A binder at this site has to satisfy two kinds of chemistry at once. The target, a GOLD domain-containing protein from Flavobacteriia, presents a greasy N-terminal helix alongside β-strands in which hydrophobic side chains mix with charged ones. The nonpolar surfaces need close packing, while any polar group that gets covered needs a partner to replace the water it loses.

The target sequence is: MKKIAALIGIFLLVVSCSPENDEPNVNYELVPIQNVIIGDELYFGDENIITIQYSRPTTCHGFNGFVYEKDDFTRTIGVQNYVVENADCQAVTGEVIEKDFVFQPTATGMYTFKFWQGKDASGNNIFLELQREVIIQ

The starting binder is a nanobody (VHH): EVQLVESGGRLVRTGGSLRLSCAASGSTVSSYNVGWFRQAPGKEREVVALLPGLTGRTWHADFVKGRFTISRDNAKNTVYLQMNSLKPEDTAVYYCAMIGILGGKTYWGQGTQVTVSS

The predicted pose of the binder on its target:
């Protein structure tokens, strides 16, 4: 048990540090979420729109989708960008990009949402955490 | 809830081929690091192959390199392990796992038995 968990951690770090992937000319990375727009209450069985706001670091970054992890009533969301390699990339400042995450719950109750906002100096994930109740409308 | 169901394990002769499948429900395989692990009787569970969700660059353990290939089909929400040139030492229960990218928990399947006869 402990040996397998350590092996998983080591192997994931090694693979994450690989300089190349199977899709030449692009890489992928998580980009910190700056803010979210979410209703005060969410509705069971409905398409609840959660607007995710973030900024891309360079003009070579583009939206590639969400990383979305579920554990009981906890929902963890991250933004993934592709990054075009070997291009004339320029730093971007002051840009806010909005992408809608569609949340369609199959259970009522109190949910905890965790929106990934990067890593601290110790390498620990930072999250914007909030709670919302899913009710029947 | 997130669930993983492995299938495809069976008895096969040395030198044979086999494809294992891992069907996921409750979440998407593309949002996780996915992998195949195995455990032979009396031994510790060991990693066979990994497919990270962010990069998609596969990794294979040296003892299976060139013989086994991990892949996924996002449309079917399924992870595969293609096993070629099987040896008796590949006999084990094979497990599929979805490993959190954002610090979340790891989900395991129930396992599928692969037996390679002489």
């Amino acid at each position: 048990m402990k040996k397998i968990a350590a092996l998983i951690g080591i192997f994931l770090l090694v693979v994450s540090c690989s300089p190349e992937n199977d899709e030449p000319n692009v890489n992928y990375e998580l980009v910190p979420i700056q803010n979210v727009i979410i209703g005060d209450e969410l509705y069971f069985g409905d398409e609840n729109i959660i607007t995710i706001q973030y900024s891309r670091p360079t003009t070579c970054h583009g939206f590639n989708g969400f990383v979305y992890e579920k554990d009981d009533f906890t929902r963890t969301i991250g933004v993934q960008n592709y990054v075009v390699e070997n291009a004339d990339c320029q730093a971007v400042t002051g840009e806010v990009i909005e992408k809608d995450f569609v949340f369609q719950p199959t259970a009522t109750g109190m949910y905890t949402f965790k929106f990934w906002q990067g890593k601290d100096a110790s390498g620990n994930n930072i999250f914007l955490e909030l709670q919302r109740e899913v009710i029947i409308q | 809830e997130v669930q993983l169901v492995e299938s495809g394990g069976r008895l096969v002769r040395t030198g044979g081929s086999l494809r294992l499948s891992c069907a996921a429900s409750g979440s998407t395989v593309s949002s996780y690091n996915v992998g195949w692990f195995r455990q032979a009787p009396g031994k510790e569970r060991e990693v066979v192959a990994l497919l990270p969700g962010l990069t998609g660059r596969t990794w294979h353990a040296d003892f299976v390199k060139g013989r086994f290939t991990i892949s996924r089909d996002n449309a079917k929400n399924t992870v595969y392990l293609q096993m070629n040139s099987l040896k008796p030492e590949d006999t084990a229960v094979y497990y599929c796992a979805m490993i959190g990218i954002l610090g979340g928990k790891t989900y395991w399947g129930q396992g599928t038995q692969v037996t390679v006869s002489s």

All structures and outcomes here reflect how a prediction model sees the interface, and none was measured at the bench. Residues are numbered sequentially along each chain, without an antibody scheme.

In the starting model, the binder's CDR1 and CDR3 lie against the target strand around V67 to D71, while CDR2 and several framework residues meet the helix. Each candidate makes one substitution in the reference, the best design so far, and is carried forward only if it improves on it.

The first candidate carries N33W in CDR1, where the asparagine only grazes target L12. Predicted binding is reduced. The tryptophan rests against target L12 and V15, and some contacts form elsewhere, but binder L54 leaves target L30 and binder K105 loses its salt bridge to target D71. Making room for the ring may cost more than its packing returns.

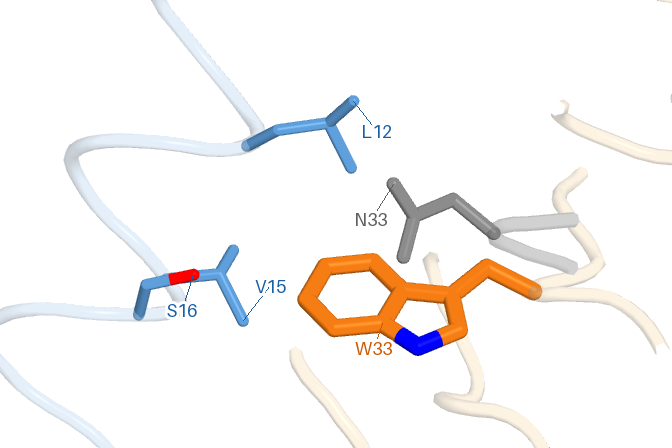
N33W is shown with the old side chain in gray, the new one in orange, and target L12, V15 and S16 in blue. Throughout, dashed lines are the polar contacts of just the one model drawn; a bond that most other predictions lack is treated as absent in the text.

L102R changes a CDR3 leucine that lies among target L30, V67, E69, T76, I77 and W116 and hydrogen-bonds to E69 through its backbone. This greatly reduces predicted binding. The model cannot place the binder reliably, probably because a long, charged side chain is hard to accommodate in a largely nonpolar pocket.

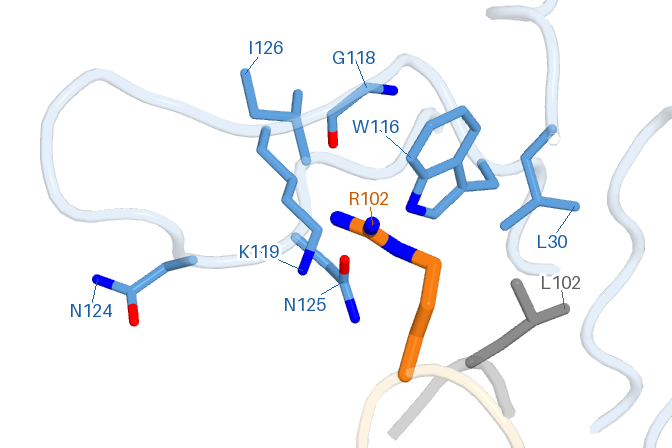
L102R is overlaid on the reference pose near target L30, W116 and N125.

L102I exchanges the same pocket leucine for its β-branched isomer. Predicted binding is improved, and this candidate becomes the reference. The isoleucine touches target V67, T76 and W116, and its backbone bonds to N125 as well as E69. Binder G103 also gains a backbone bond to target E69, although the K105 salt bridge and the contact of binder F37 with target I4 disappear. The new shape may seat the loop better for hydrogen bonding.

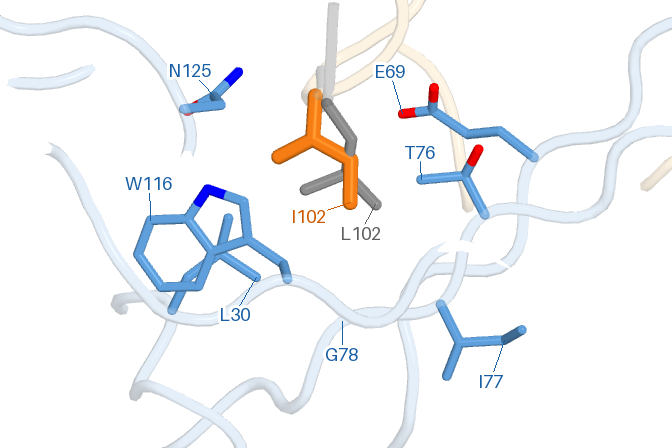
L102I is shown among target L30, E69, T76, W116 and N125.

In this reference, binder N33 leans on target F11, and N33S shortens it while keeping it polar. The result is sharply reduced predicted binding. No dependable pose emerges; one possibility is that serine is too small to support the contact with the helix.

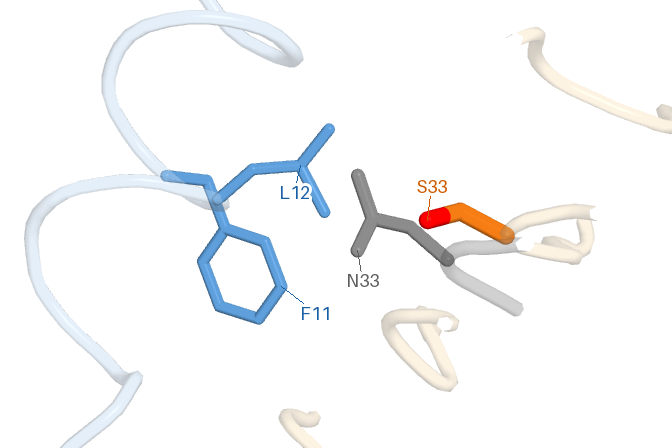
N33S appears beside target F11 and L12.

N33E puts a longer, acidic side chain in place of the asparagine next to target F11. Predicted binding is again greatly reduced. The binder's placement is uncertain, but a carboxylate would plausibly be costly against a hydrophobic helix that offers it no partner there.

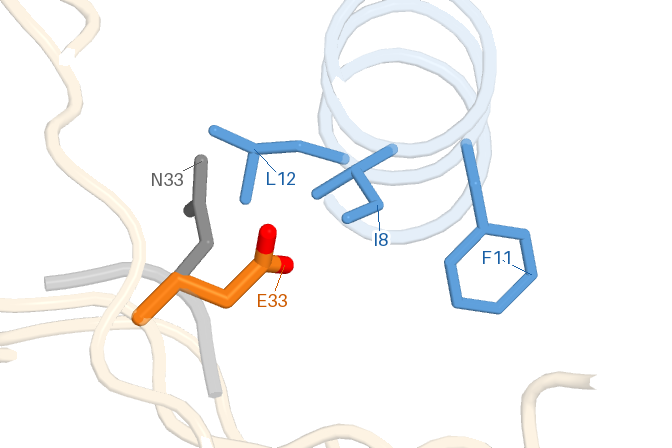
N33E is drawn with target I8, F11 and L12.

With N33Y, an aromatic ring replaces the amide that meets target F11. Predicted binding is reduced, though less than with serine or glutamate. The tyrosine makes no lasting contact with the target, which suggests that it cannot take up a useful angle to the nearby phenylalanine.

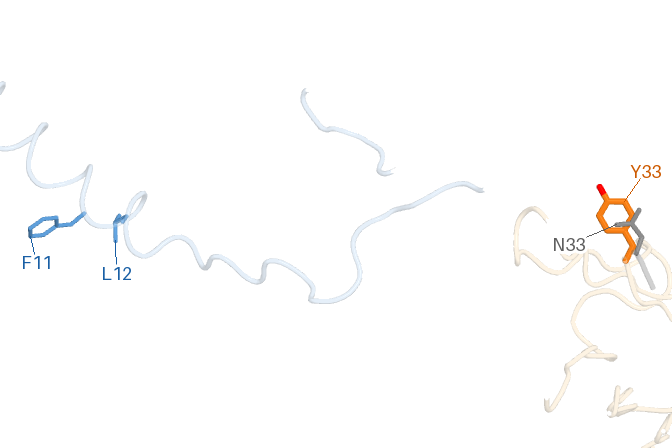
N33Y is seen with target F11 and L12.

G26D adds an acidic side chain to a CDR1 glycine whose backbone hydrogen-bonds to target K70. Predicted binding is essentially unchanged, so the glycine stays. The aspartate keeps that bond and forms a salt bridge with K70. Binder K105 regains its own bridge and binder I102 reaches target L30 and F127, but binder S31 loses both its packing and its hydrogen bond with target Y68. These gains and losses may cancel.

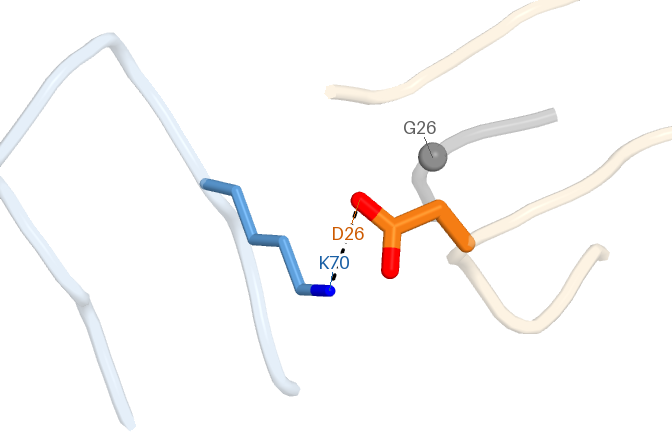
G26D is shown next to target K70.

In CDR2, G53T replaces a glycine that just brushes target Q80. This leaves predicted binding about the same, and the substitution is not kept. The binder adopts a different pose, in which the threonine backbone bonds to target E69. With the whole arrangement altered, the tie says little about how threonine fits the original location.

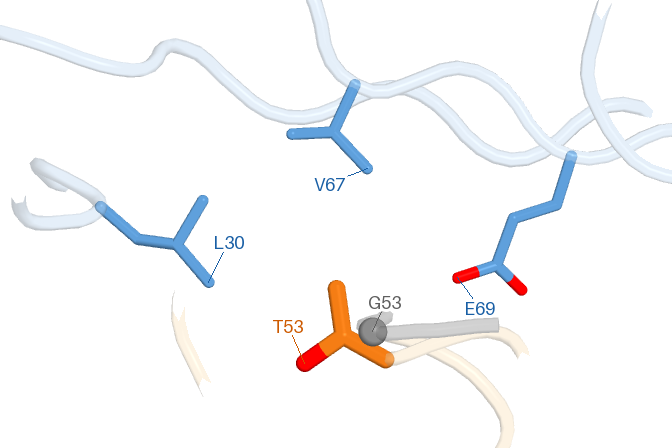
G53T is drawn with target L30, V67 and E69, with the reference binder overlaid on the candidate's pose.

L50F enlarges a CDR2 leucine that sits against target F11. Predicted binding is strongly reduced. The model settles on no reliable arrangement, so there are no contacts to explain the loss. Pairing one aromatic ring with another is evidently no guarantee of a fit.

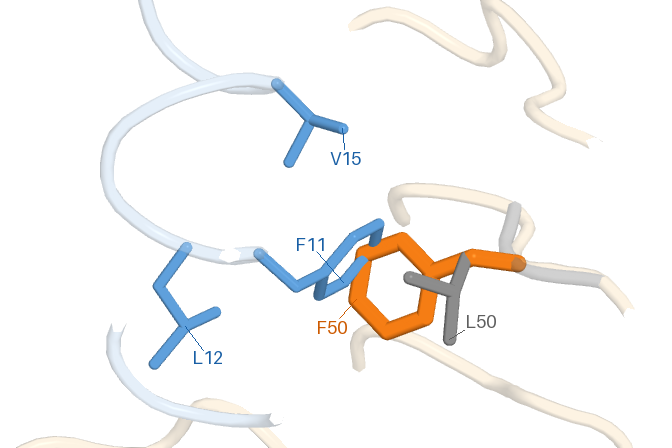
L50F is overlaid on the reference pose beside target F11, L12 and V15.

P52Y replaces a CDR2 proline that has no consistent target contact in this reference. A large reduction in predicted binding follows. The binder docks differently, with the tyrosine against target E69. Proline restricts the backbone and may be holding the loop in shape, or the original pose may lack room for the ring.

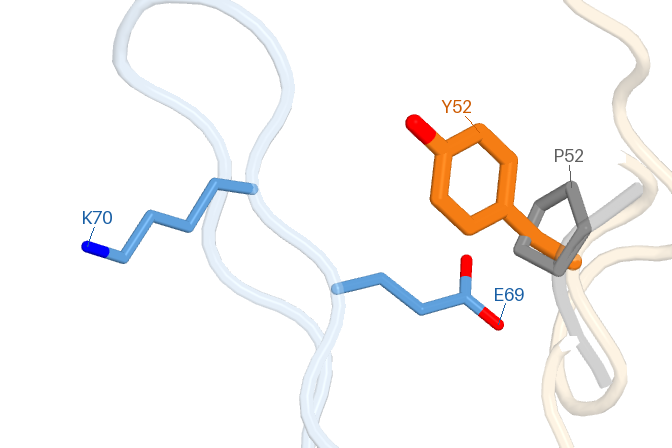
P52Y is drawn with target E69 and K70, with the reference binder overlaid on the candidate's pose.

Binder I101 in CDR3 contacts target V67 and makes a backbone hydrogen bond to E69; I101L moves its branch point outward by one carbon. Predicted binding is greatly reduced, and the complex has no well-defined pose. Since size and hydrophobicity hardly change, shape is the likely cause. A β-branched residue may better support an extended backbone beside the target strand.

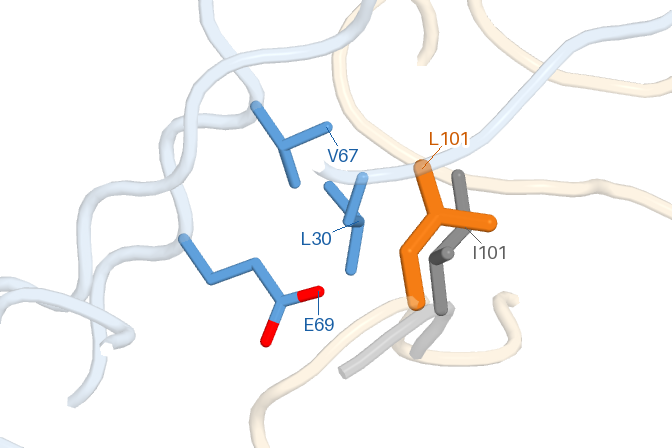
I101L appears with target L30, V67 and E69.

I102Y alters the isoleucine that nestles among target V67, T76 and W116 and bonds through its backbone to E69 and N125. The candidate shows much reduced predicted binding and cannot be positioned with confidence. Together with the arginine result, this suggests that the pocket suits a compact aliphatic group better than a larger one with a polar end.

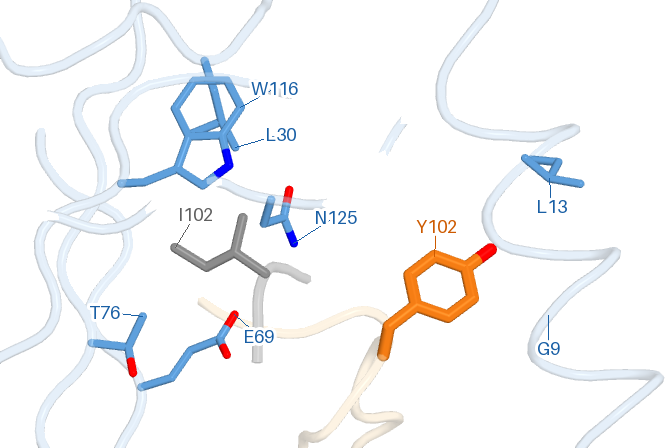
I102Y is overlaid on the reference pose among target L30, E69, T76, W116 and N125.

G103T gives a side chain to the neighboring glycine, which engages target E69 through a backbone hydrogen bond. It improves predicted binding and joins L102I in the reference. The threonine retains that bond, adds a side-chain hydrogen bond to E69, and fits against E69 and T76. Elsewhere, binder R57 bonds to target N27, binder I102 reaches target F127, and the salt bridge from binder K105 to target D71 returns. A hydroxyl and a methyl group seem well matched to this partly polar surface, and replacing glycine may also steady the loop.

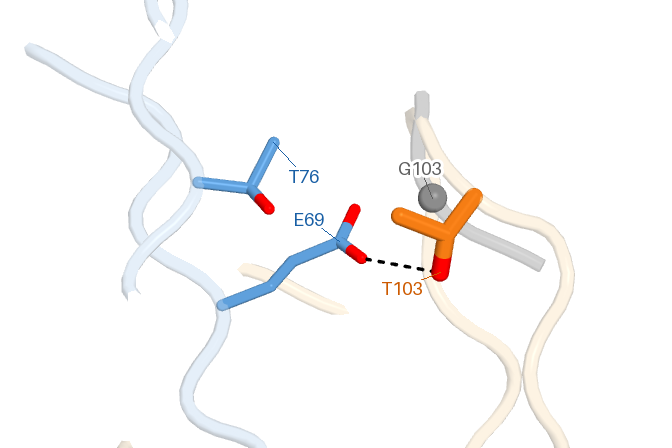
G103T is shown beside target E69 and T76.

N33V puts a small hydrophobic residue where the asparagine still meets target F11. Predicted binding is reduced. Valine keeps the F11 contact, but the pose shifts. Binder F37 and R45 reach target I4 and binder W59 reaches F11, while binder S31 leaves target Y68 and binder T103 leaves target T76. Contact with the helix appears to come at the expense of the strands.

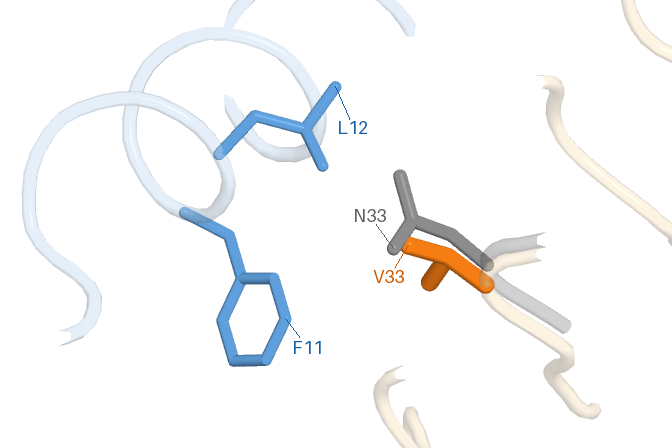
N33V is drawn with target F11 and L12.

N33W is now made in the reference carrying I102 and T103, where the asparagine lies against target F11. As in the starting design, it reduces predicted binding. The tryptophan covers target F11 and L12, and the shifted binder gains contacts with target I4 and I8. However, binder R57 loses its bond to target N27 and binder T103 parts from target T76, which suggests a trade much like that of valine.

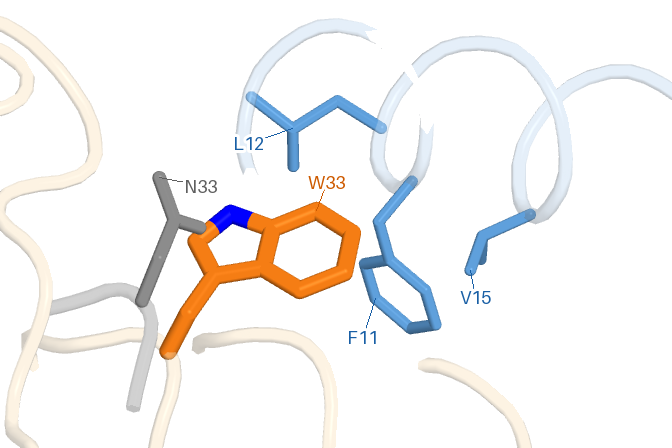
N33W appears with target F11, L12 and V15.

L50Y introduces a phenol ring in place of the leucine adjoining target F11. Predicted binding is effectively unchanged, and leucine is retained. The tyrosine spans target F11 and V15, and binder W108 picks up target I4. Bulk alone therefore cannot explain the phenylalanine result. Either the hydroxyl or the presence of T103 could make the difference, and these candidates do not separate the two.

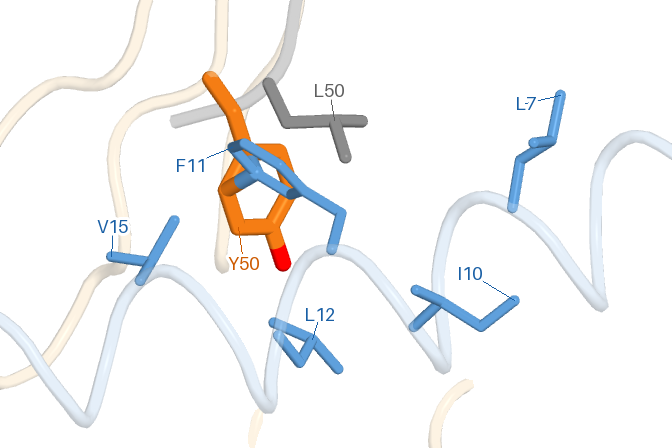
L50Y is shown with target L7, I10, F11, L12 and V15.

T106E lengthens and charges a CDR3 residue that makes only glancing contact with target I4. Predicted binding is improved, so the reference takes on this substitution too. The glutamate lies along target I4 and L7, and binder S27 gains a hydrogen bond to the backbone of target K70 as binder Y107 loses one. No salt bridge appears for E106. Its methylene groups may supply the packing while its carboxylate stays in water.

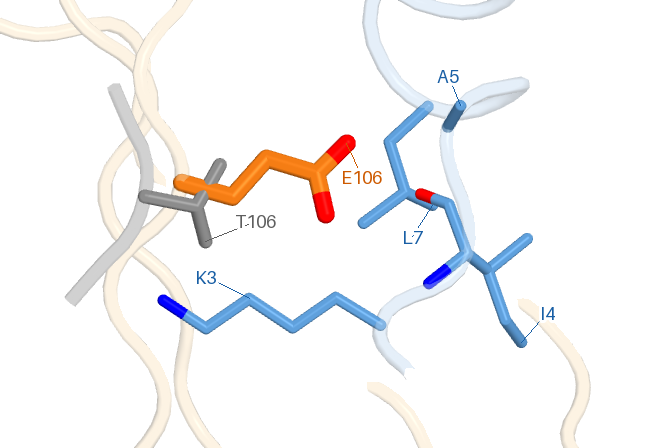
T106E is drawn with target K3, I4, A5 and L7.

V34R places a long, basic side chain at a CDR1 position that scarcely reaches target F11. Predicted binding is reduced, and valine stays. The arginine makes no more contact than the valine did. The K70 bond passes back from binder S27 to Y107, binder L54 leaves target L30, and binder R57 loses its bond to the backbone of target V26. The effect is probably indirect, through the way this position supports the loops.

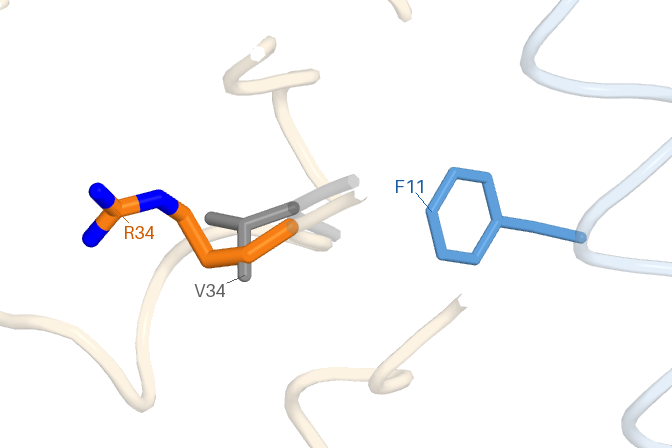
V34R is seen near target F11.

The best design overall combines L102I, G103T and T106E. Its predicted binding is greatly improved over the start, and its interface is modelled with confidence.

Its sequence is: EVQLVESGGRLVRTGGSLRLSCAASGSTVSSYNVGWFRQAPGKEREVVALLPGLTGRTWHADFVKGRFTISRDNAKNTVYLQMNSLKPEDTAVYYCAMIGIITGKEYWGQGTQVTVSS

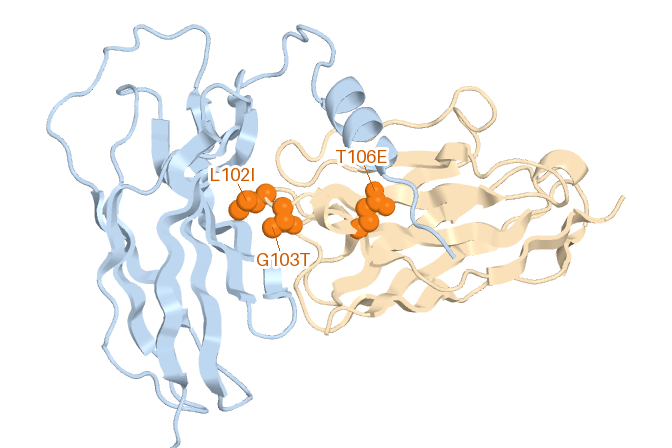
The whole complex is shown with the target in pale blue, the binder in pale orange, and the side chains from L102I, G103T and T106E as orange spheres.

On the target's strands, the predictions favor a run of β-branched CDR3 residues, I101, I102 and T103, each bonding to target E69 through its backbone. Isoleucine is preferred to leucine at both 101 and 102, where it covers target V67 and, at 102, fits against T76, W116 and F127. Threonine at 103 adds both a hydrogen bond and packing. Around this center, binder K105 pairs with target D71, binder S27, S31 and Y32 bond to the target backbone at Y68 and K70, and binder R57 holds target V26 and N27.

On the helix, the predictions favor packing that leaves those strand contacts in place. Binder L50, P52, W59 and I99 provide nonpolar surface along target L7 to V15, with tyrosine tolerated at 50, and glutamate at 106 reaches target I4 and L7. Against target F11, asparagine at binder position 33 does better than every replacement tried.

The predictions disfavor arginine or tyrosine at binder position 102, arginine at 34, tyrosine in place of P52 and, in the one background tested, phenylalanine at 50. An extra salt bridge or hydrophobic contact is not enough by itself, so each substitution is best judged by what happens across the whole modelled interface.